# Side-chain replacements in a minibinder against a Psychrobacter PAAR protein

The target was a PAAR domain-containing protein from Psychrobacter.

Target sequence: MAAYITVGAKTSHGGTVISGSPHTTHNGIPVARRGDKVICKKCKKVTTILSGDASFIVDGAPIARGGDVTSCGAKLIASQQSFAESDFDVMGVEQAAPLQFPKATL

Starting binder sequence: HDIFARLYARFGVRPTPYYPSGTYAGGVDVPRSEAEAAAREMARIIRSDPRVVELRMLILERDDGTSLVNIRFRLRQ

The predicted pose of the binder on its target:
Amino acid sequence: MAAYITVGAKTSHGGTVISGSPHTTHNGIPVARRGDKVICKKCKKVTTILSGDASFIVDGAPIARGGDVTSCGAKLIASQQSFAESDFDVMGVEQAAPLQFPKATL
Amino acid sequence: HDIFARLYARFGVRPTPYYPSGTYAGGVDVPRSEAEAAAREMARIIRSDPRVVELRMLILERDDGTSLVNIRFRLRQ
């Protein structure tokens, strides 16, 4: 399961994602995508996210995941502030059992 | 009938082309107030096909009062 990235996420170089989608958020925080900017603490420069999940296009670019790489070779780190593609609960607030398809959900 | 034909007709879901064989993805913007209900109906349509072995959905918020509902599902071979 992919963990998706929002602005503020860290990298393996101690960097921080500093830009994201201009129009699209998750829980009020802009989602990060391929092409968004990362300030890299180790390399002391602004770098660019080079990869993403082609299945989820956000404002014209693939959404970034934990493990996607930046132009300086850093990898994005999913944090507690990150989100994942998750099973959607279509029955409301109560969830008694998973749906019957293997690994398939909402 | 094709799952995407039903999703397209009911919601206008547009498929995303860059996927491995047997995996399908797509998205649509809907009014924010309708996003959960739309996602529920999309899930019902997708799960009605016994070939579906995996369904993932994501709802993101737009700044214009809509939400992006994105789906990804896999069919057994």

All structures and binding outcomes described here were predicted computationally, and none was measured in an experiment.

## The binder's strands and target residues 53–58

The first mutant combined E54D in binder strand 2 with R72E in strand 3, and was predicted to diminish binding greatly. Binder E54 had made no stable contact, whereas R72 had formed salt bridges with target D53 and E85 and a hydrogen bond with target S55. The mutant could not be placed reliably on the target. Repulsion between the new glutamate and those acidic residues was a likely cause, although the replacements were not tested separately.

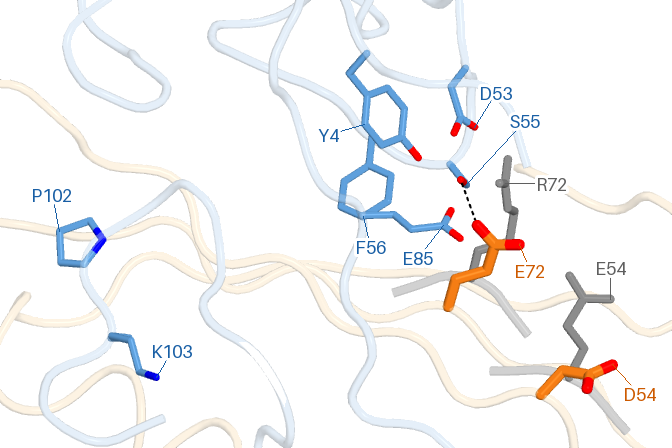
R72E and E54D with target residues including D53, S55 and E85; old side chains are gray, new ones orange and target residues blue. The close-ups each come from a single predicted structure, whose polar contacts are dashed; only those that persist from model to model count as bonds in the text.

G27Q, in strand 1 of the starting binder, was predicted to boost binding greatly. Glycine had offered no lasting contact, but glutamine lay against target I57 and hydrogen-bonded to its backbone. This new attachment apparently outweighed the loss of a hydrogen bond from binder E61 to the backbone of target N27. The mutant became the best design so far.

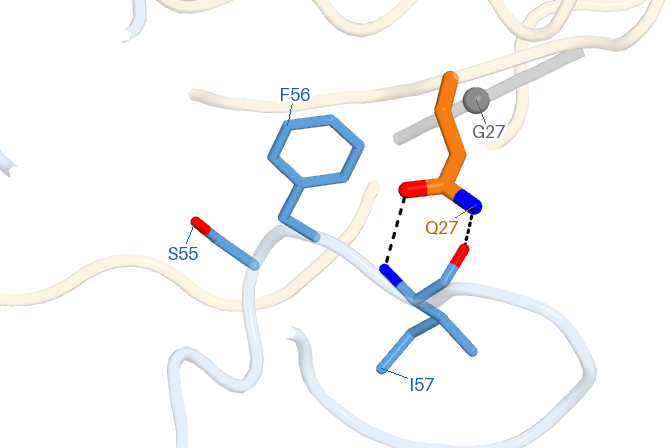
G27Q beside target S55, F56 and I57.

Adding L68P in strand 3 diminished predicted binding, and it was not kept. The leucine had only grazed target F56, I57 and V58, while proline packed against F56 and the shifted binder gained contacts elsewhere. The contacts did not explain the decline, but proline, which lacks a backbone NH, may have strained the strand.

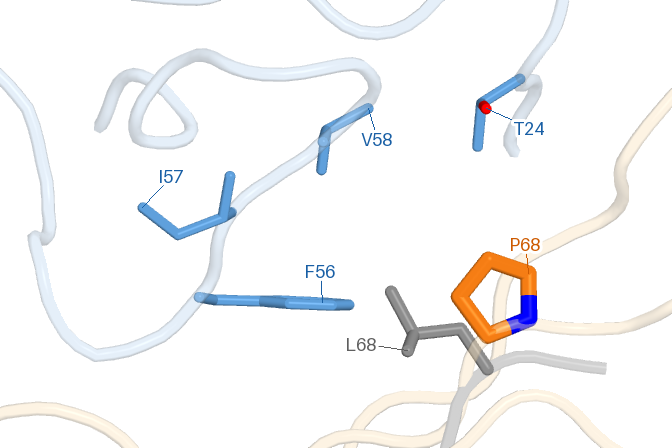
L68P with target T24, F56, I57 and V58.

A different replacement at that position, L68W, was predicted to diminish binding sharply. Tryptophan rested on target I57 and V58, but binder Q27 lost its hydrogen bond to the target I57 backbone, and binder T16 lost its contacts with target S55. The large ring probably displaced the binder, at a cost that new contacts from binder Y18 and E61 did not cover.

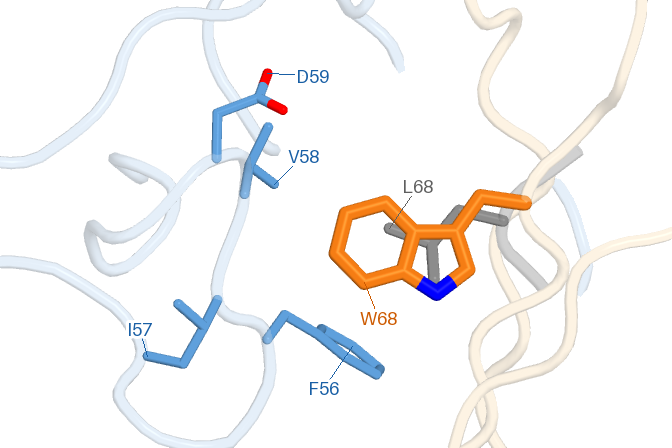
L68W with target F56, I57, V58 and D59.

## Binder helix 2 and target residues 88–90

With A39S in helix 2, predicted binding was about the same as for the best design so far, still the G27Q mutant. Alanine and serine both sat against target F88, suggesting that either small side chain fitted. Binder Y19 gained contact with target P102, while binder T16 parted from target S55.

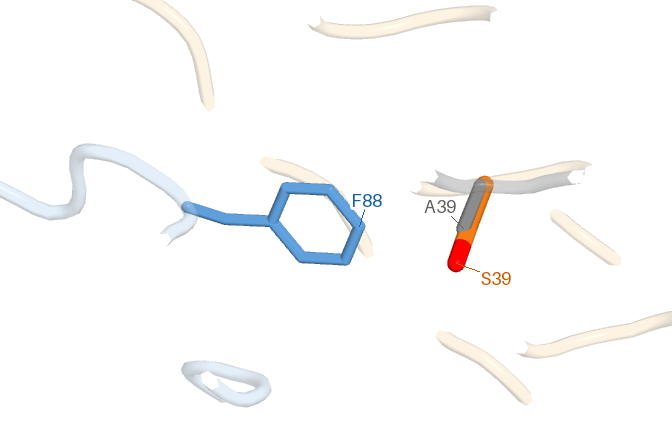
A39S beside target F88, with the earlier binder superimposed on the new pose.

Pairing A43Y in helix 2 with L55E in strand 2 made no appreciable difference to predicted binding. The tyrosine reached target V90, which alanine had not, and binder position 55 stayed out of contact. Binder T16 again lost its hold on target S55, possibly offsetting the added packing. Neither replacement was carried forward.

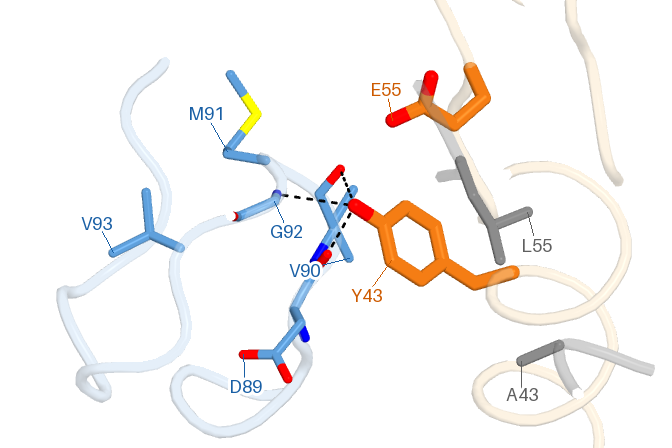
A43Y and L55E with the target segment from D89 to V93.

## The target loops around H23 and S55

The strand 2 replacement L60Q was predicted to diminish binding severely. Leucine had nestled among target T24, H26, V31 and F56, and with glutamine no dependable bound arrangement emerged. This largely nonpolar site probably could not repay the cost of stripping water from an amide.

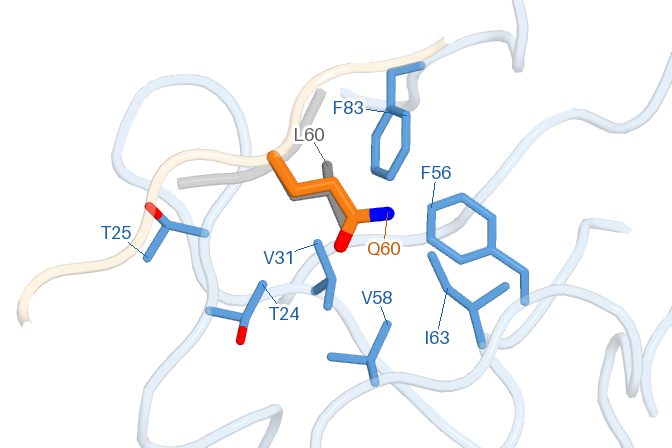
L60Q superimposed on the earlier design's pose, with target residues including T24, V31, F56 and F83.

Q27D in strand 1, together with D63S in the loop after strand 2, was predicted to diminish binding. Serine preserved the packing and hydrogen bonds that binder D63 had made with target H23. Aspartate at binder position 27 made none of glutamine's contacts with target I57, and binder T16 and N70 lost their hydrogen bonds to the target S55 backbone. The shorter side chain at position 27 was therefore the likelier cause.

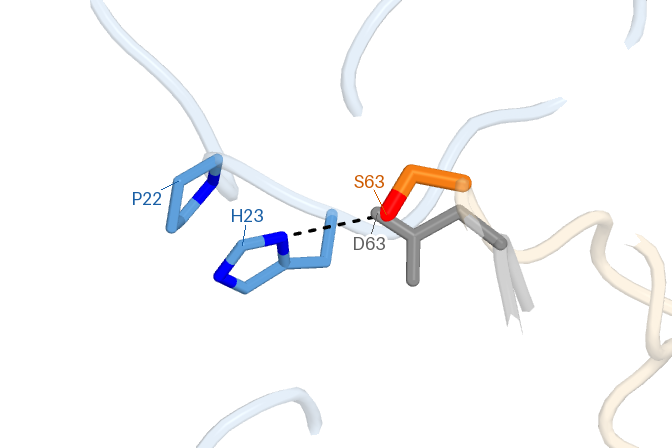
D63S beside target P22 and H23.

A mutant carrying Q27S and the strand 2 replacement R56K also diminished predicted binding. Arginine had only brushed target E85 and S86, whereas lysine touched target M1 and formed a salt bridge with target D87. Serine, however, did not engage target I57, and the hydrogen bonds from binder T16 and N70 to target S55 were again absent. Losing the glutamine plausibly cost more than the lysine supplied.

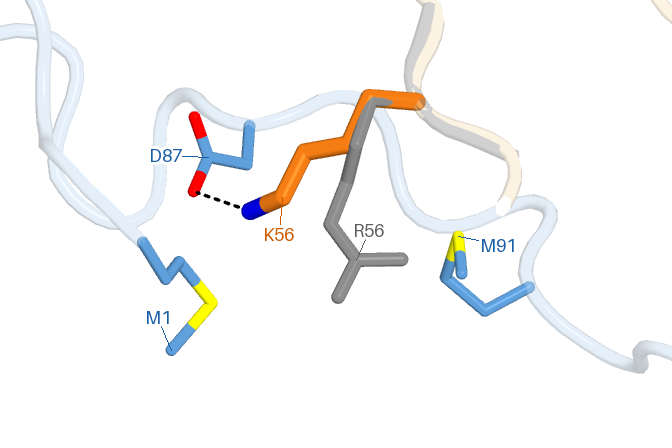
R56K with target M1, D87 and M91, the earlier binder overlaid on the new pose.

For A25L in strand 1, the prediction was diminished binding. Leucine pressed against target S55, which alanine had scarcely reached. Meanwhile binder T16 lost its contacts with that serine, and binder Q27 stopped packing against target I57. The extra bulk may have kept neighboring binder residues from settling onto the target loop.

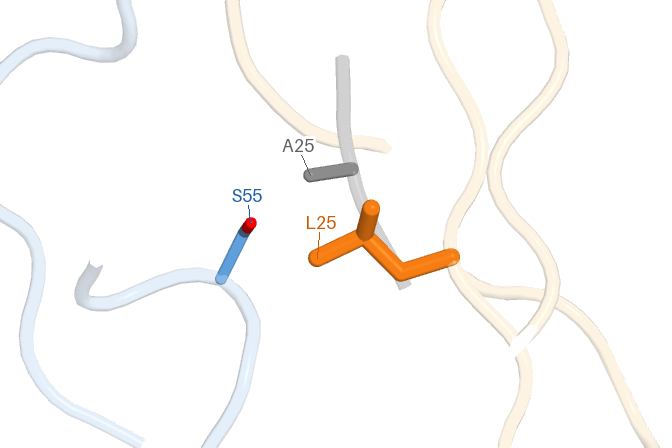
A25L beside target S55.

Combining A25V with D63A was predicted to diminish binding greatly. Like leucine, valine met target S55 while binder T16 lost contact with it. Alanine at binder position 63 retained the packing and backbone pairing with target H23, but gave up the additional hydrogen bond that both aspartate and serine had made. Either replacement could have contributed, and the G27Q mutant remained the best design so far.

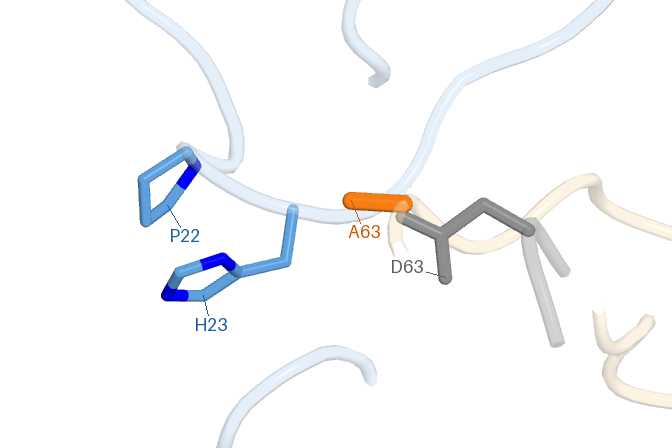
D63A beside target P22 and H23.

## The surface around target F56 and F83, and the binder's periphery

L58A and R62K, both in strand 2, were together predicted to boost binding. Binder L58 had contacted target Y4, F56 and F83, of which alanine kept only F56. Lysine still lay against target T24, but lacked arginine's hydrogen bond to it and its salt bridge with target D59.

These local losses did not explain the improvement. The binder also shifted, however, and its P17 formed a backbone-to-backbone hydrogen bond with target S55, so the smaller side chains may have allowed a better overall fit. Neither could be credited alone. Both joined G27Q in the best design so far.

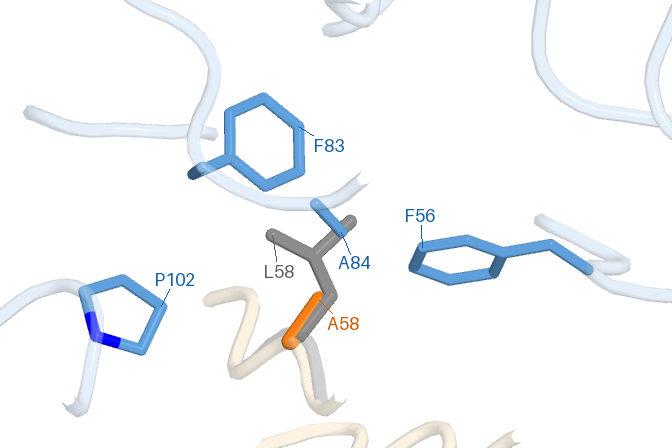
L58A with target F56, F83, A84 and P102, the earlier binder overlaid on the new pose.

On this background, P20E in a loop and T66R in strand 3 left predicted binding essentially unchanged. Neither position held a stable contact before or after. Binder M57 gained backbone pairing with target S86, and binder R72 a salt bridge with target E85, but these brought no evident benefit and the pair was not retained.

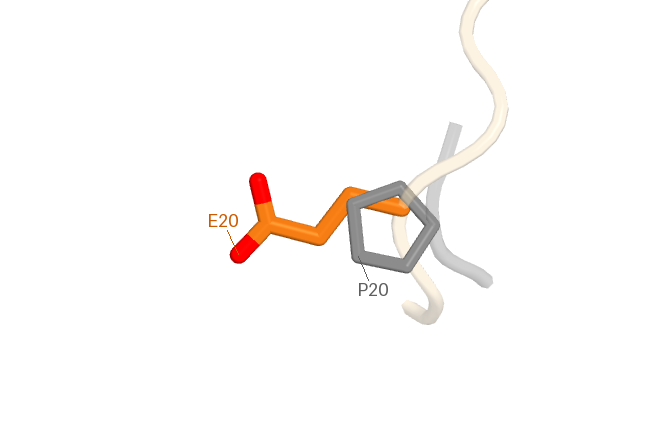
P20E with the earlier binder superimposed on the new pose and no target residue near enough to show.

L60A in strand 2 was predicted to diminish binding. In the best design so far, the leucine contacted target T24, H26, V31, F56 and F83, whereas alanine merely skimmed target T24 and T25. The backbone bond from binder P17 to target S55 also disappeared. Taken with L60Q, this suggested that the site needed both bulk and nonpolar character.

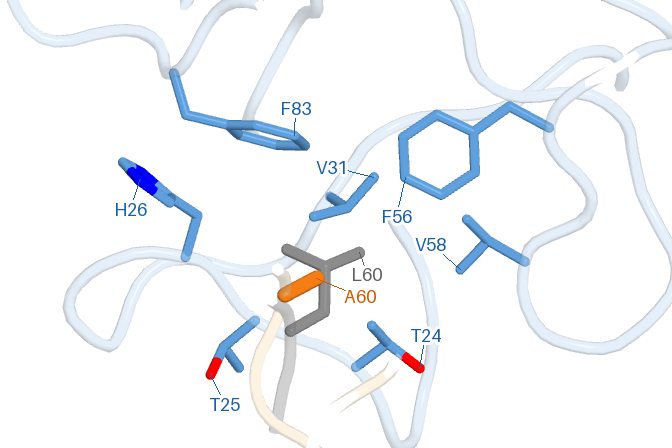
L60A with target residues including T24, H26, V31, F56 and F83.

## Binder strands 1 and 3 and their surroundings

The strand 1 replacements T23E and Q27P were jointly predicted to diminish binding substantially. Binder position 23 made no lasting contact in either form. Proline abolished the contacts of binder position 27 with target I57, and binder T16 and P17 both let go of target S55. As with the aspartate and serine mutants, removal of the glutamine was the probable cause, perhaps compounded here by distortion of the strand.

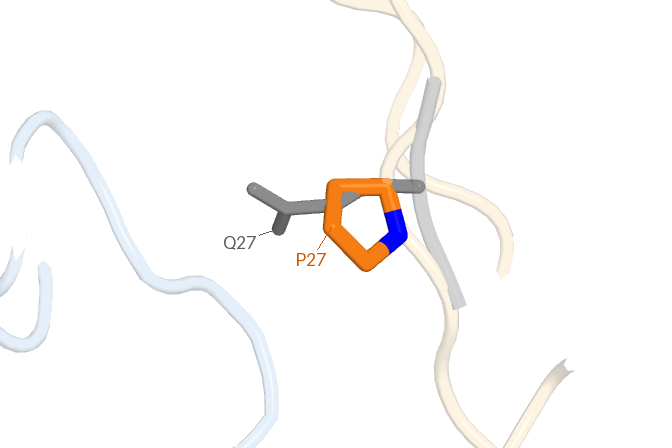
Q27P with the earlier binder overlaid on the new pose and no target residue within drawing range.

Predicted binding held roughly level when the loop replacements S21P and D63S were combined, and neither was adopted. Binder position 21 stayed clear of the target, and serine at position 63 again reproduced aspartate's contacts with target H23. Binder T16 and P17 lost their contacts with target S55 without an evident penalty. The result supported the inference that Q27D had been responsible for the decline in the earlier D63S mutant.

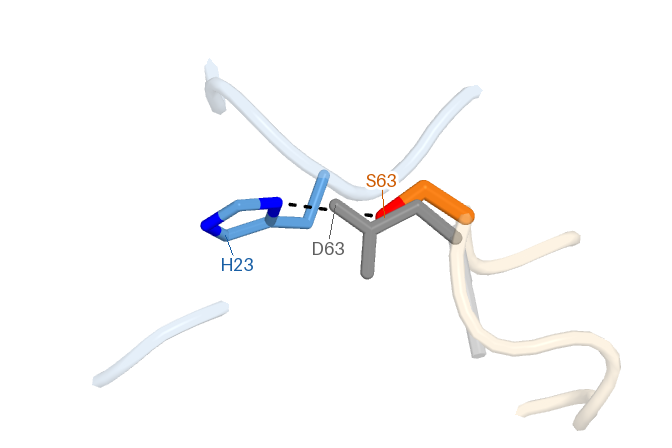
D63S beside target H23, with the earlier binder superimposed on the new pose.

V69I in strand 3 was predicted to leave binding much as it was. Neither side chain engaged the target, which probably explained the tolerance. Binder R72 gained a salt bridge with target E85, and binder P17 lost its backbone bond to target S55. Valine was kept.

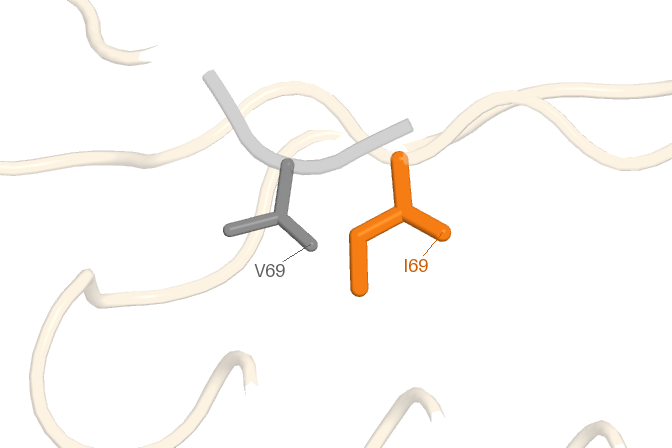
V69I, with no target residue close enough to show.

A mutant with E36Y in helix 2 and L68G in strand 3 was predicted to diminish binding greatly. Binder position 36 had no stable contact with either side chain. Glycine removed the packing of binder L68 against target F56, and the bond between binder P17 and target S55 was lost. Poorer packing and a more flexible strand were plausible causes, although an effect of E36Y could not be excluded.

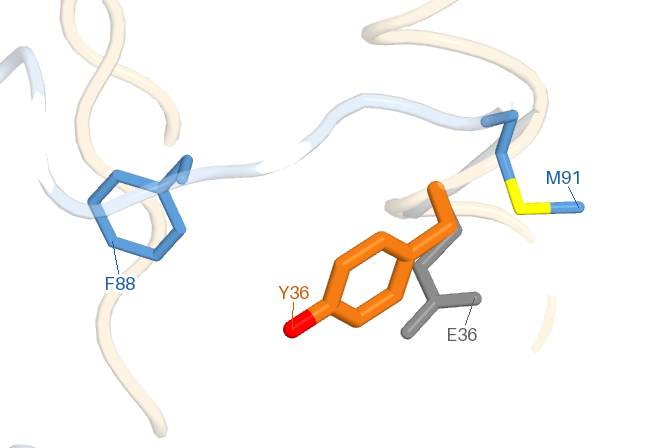
E36Y with target F88 and M91, the earlier binder overlaid on the new pose.

## The interface as a whole

The best design overall carried G27Q, L58A and R62K. Together they were predicted to boost binding greatly over the starting design, and the interface was modelled with confidence.

Final binder sequence: HDIFARLYARFGVRPTPYYPSGTYAGQVDVPRSEAEAAAREMARIIRSDPRVVELRMAILEKDDGTSLVNIRFRLRQ

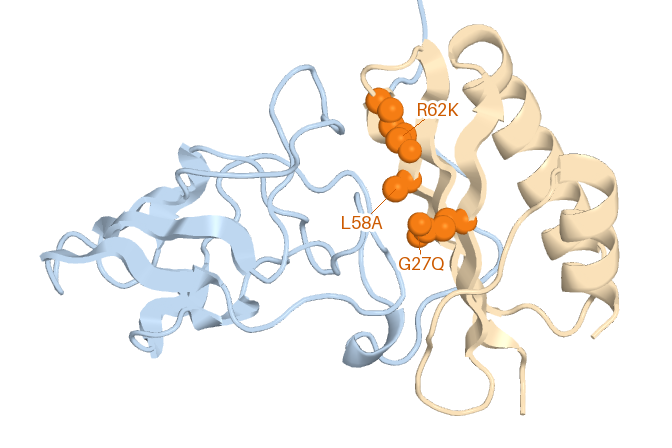
The final complex, with the target pale blue, the binder pale orange and the side chains from G27Q, L58A and R62K as orange spheres.

The predictions favored a binder with a nonpolar center against the target's loops. Leucine at binder position 60 filled the site lined by target T24, H26, V31, F56 and F83, while binder A58, L68 and N70 also covered target F56. Leucine suited position 68 better than the alternatives tried, and alanine at 58 with lysine at 62 was favored as a pair.

Around this center, the predictions favored hydrogen bonds to the target's backbone. The clearest was from glutamine at binder position 27 to target I57. Binder T16, P17 and N70 bonded to target S55, though the T16 and P17 bonds were sometimes lost without penalty, and binder E61 and D63 paired with target T25 and H23, respectively. Binder position 63 appeared to accept a small hydrogen-bonding side chain, either aspartate or serine. Arginine at binder position 72 complemented target D53 and hydrogen-bonded to target Y4.

The predictions disfavored glutamine or alanine at binder position 60, proline or tryptophan at 68, and added bulk at 25. Paired replacements also argued, less directly, against giving up glutamine at 27, or placing glutamate at 72, glycine at 68 or alanine at 63. Changes at positions outside the contact surface offered no predicted gain.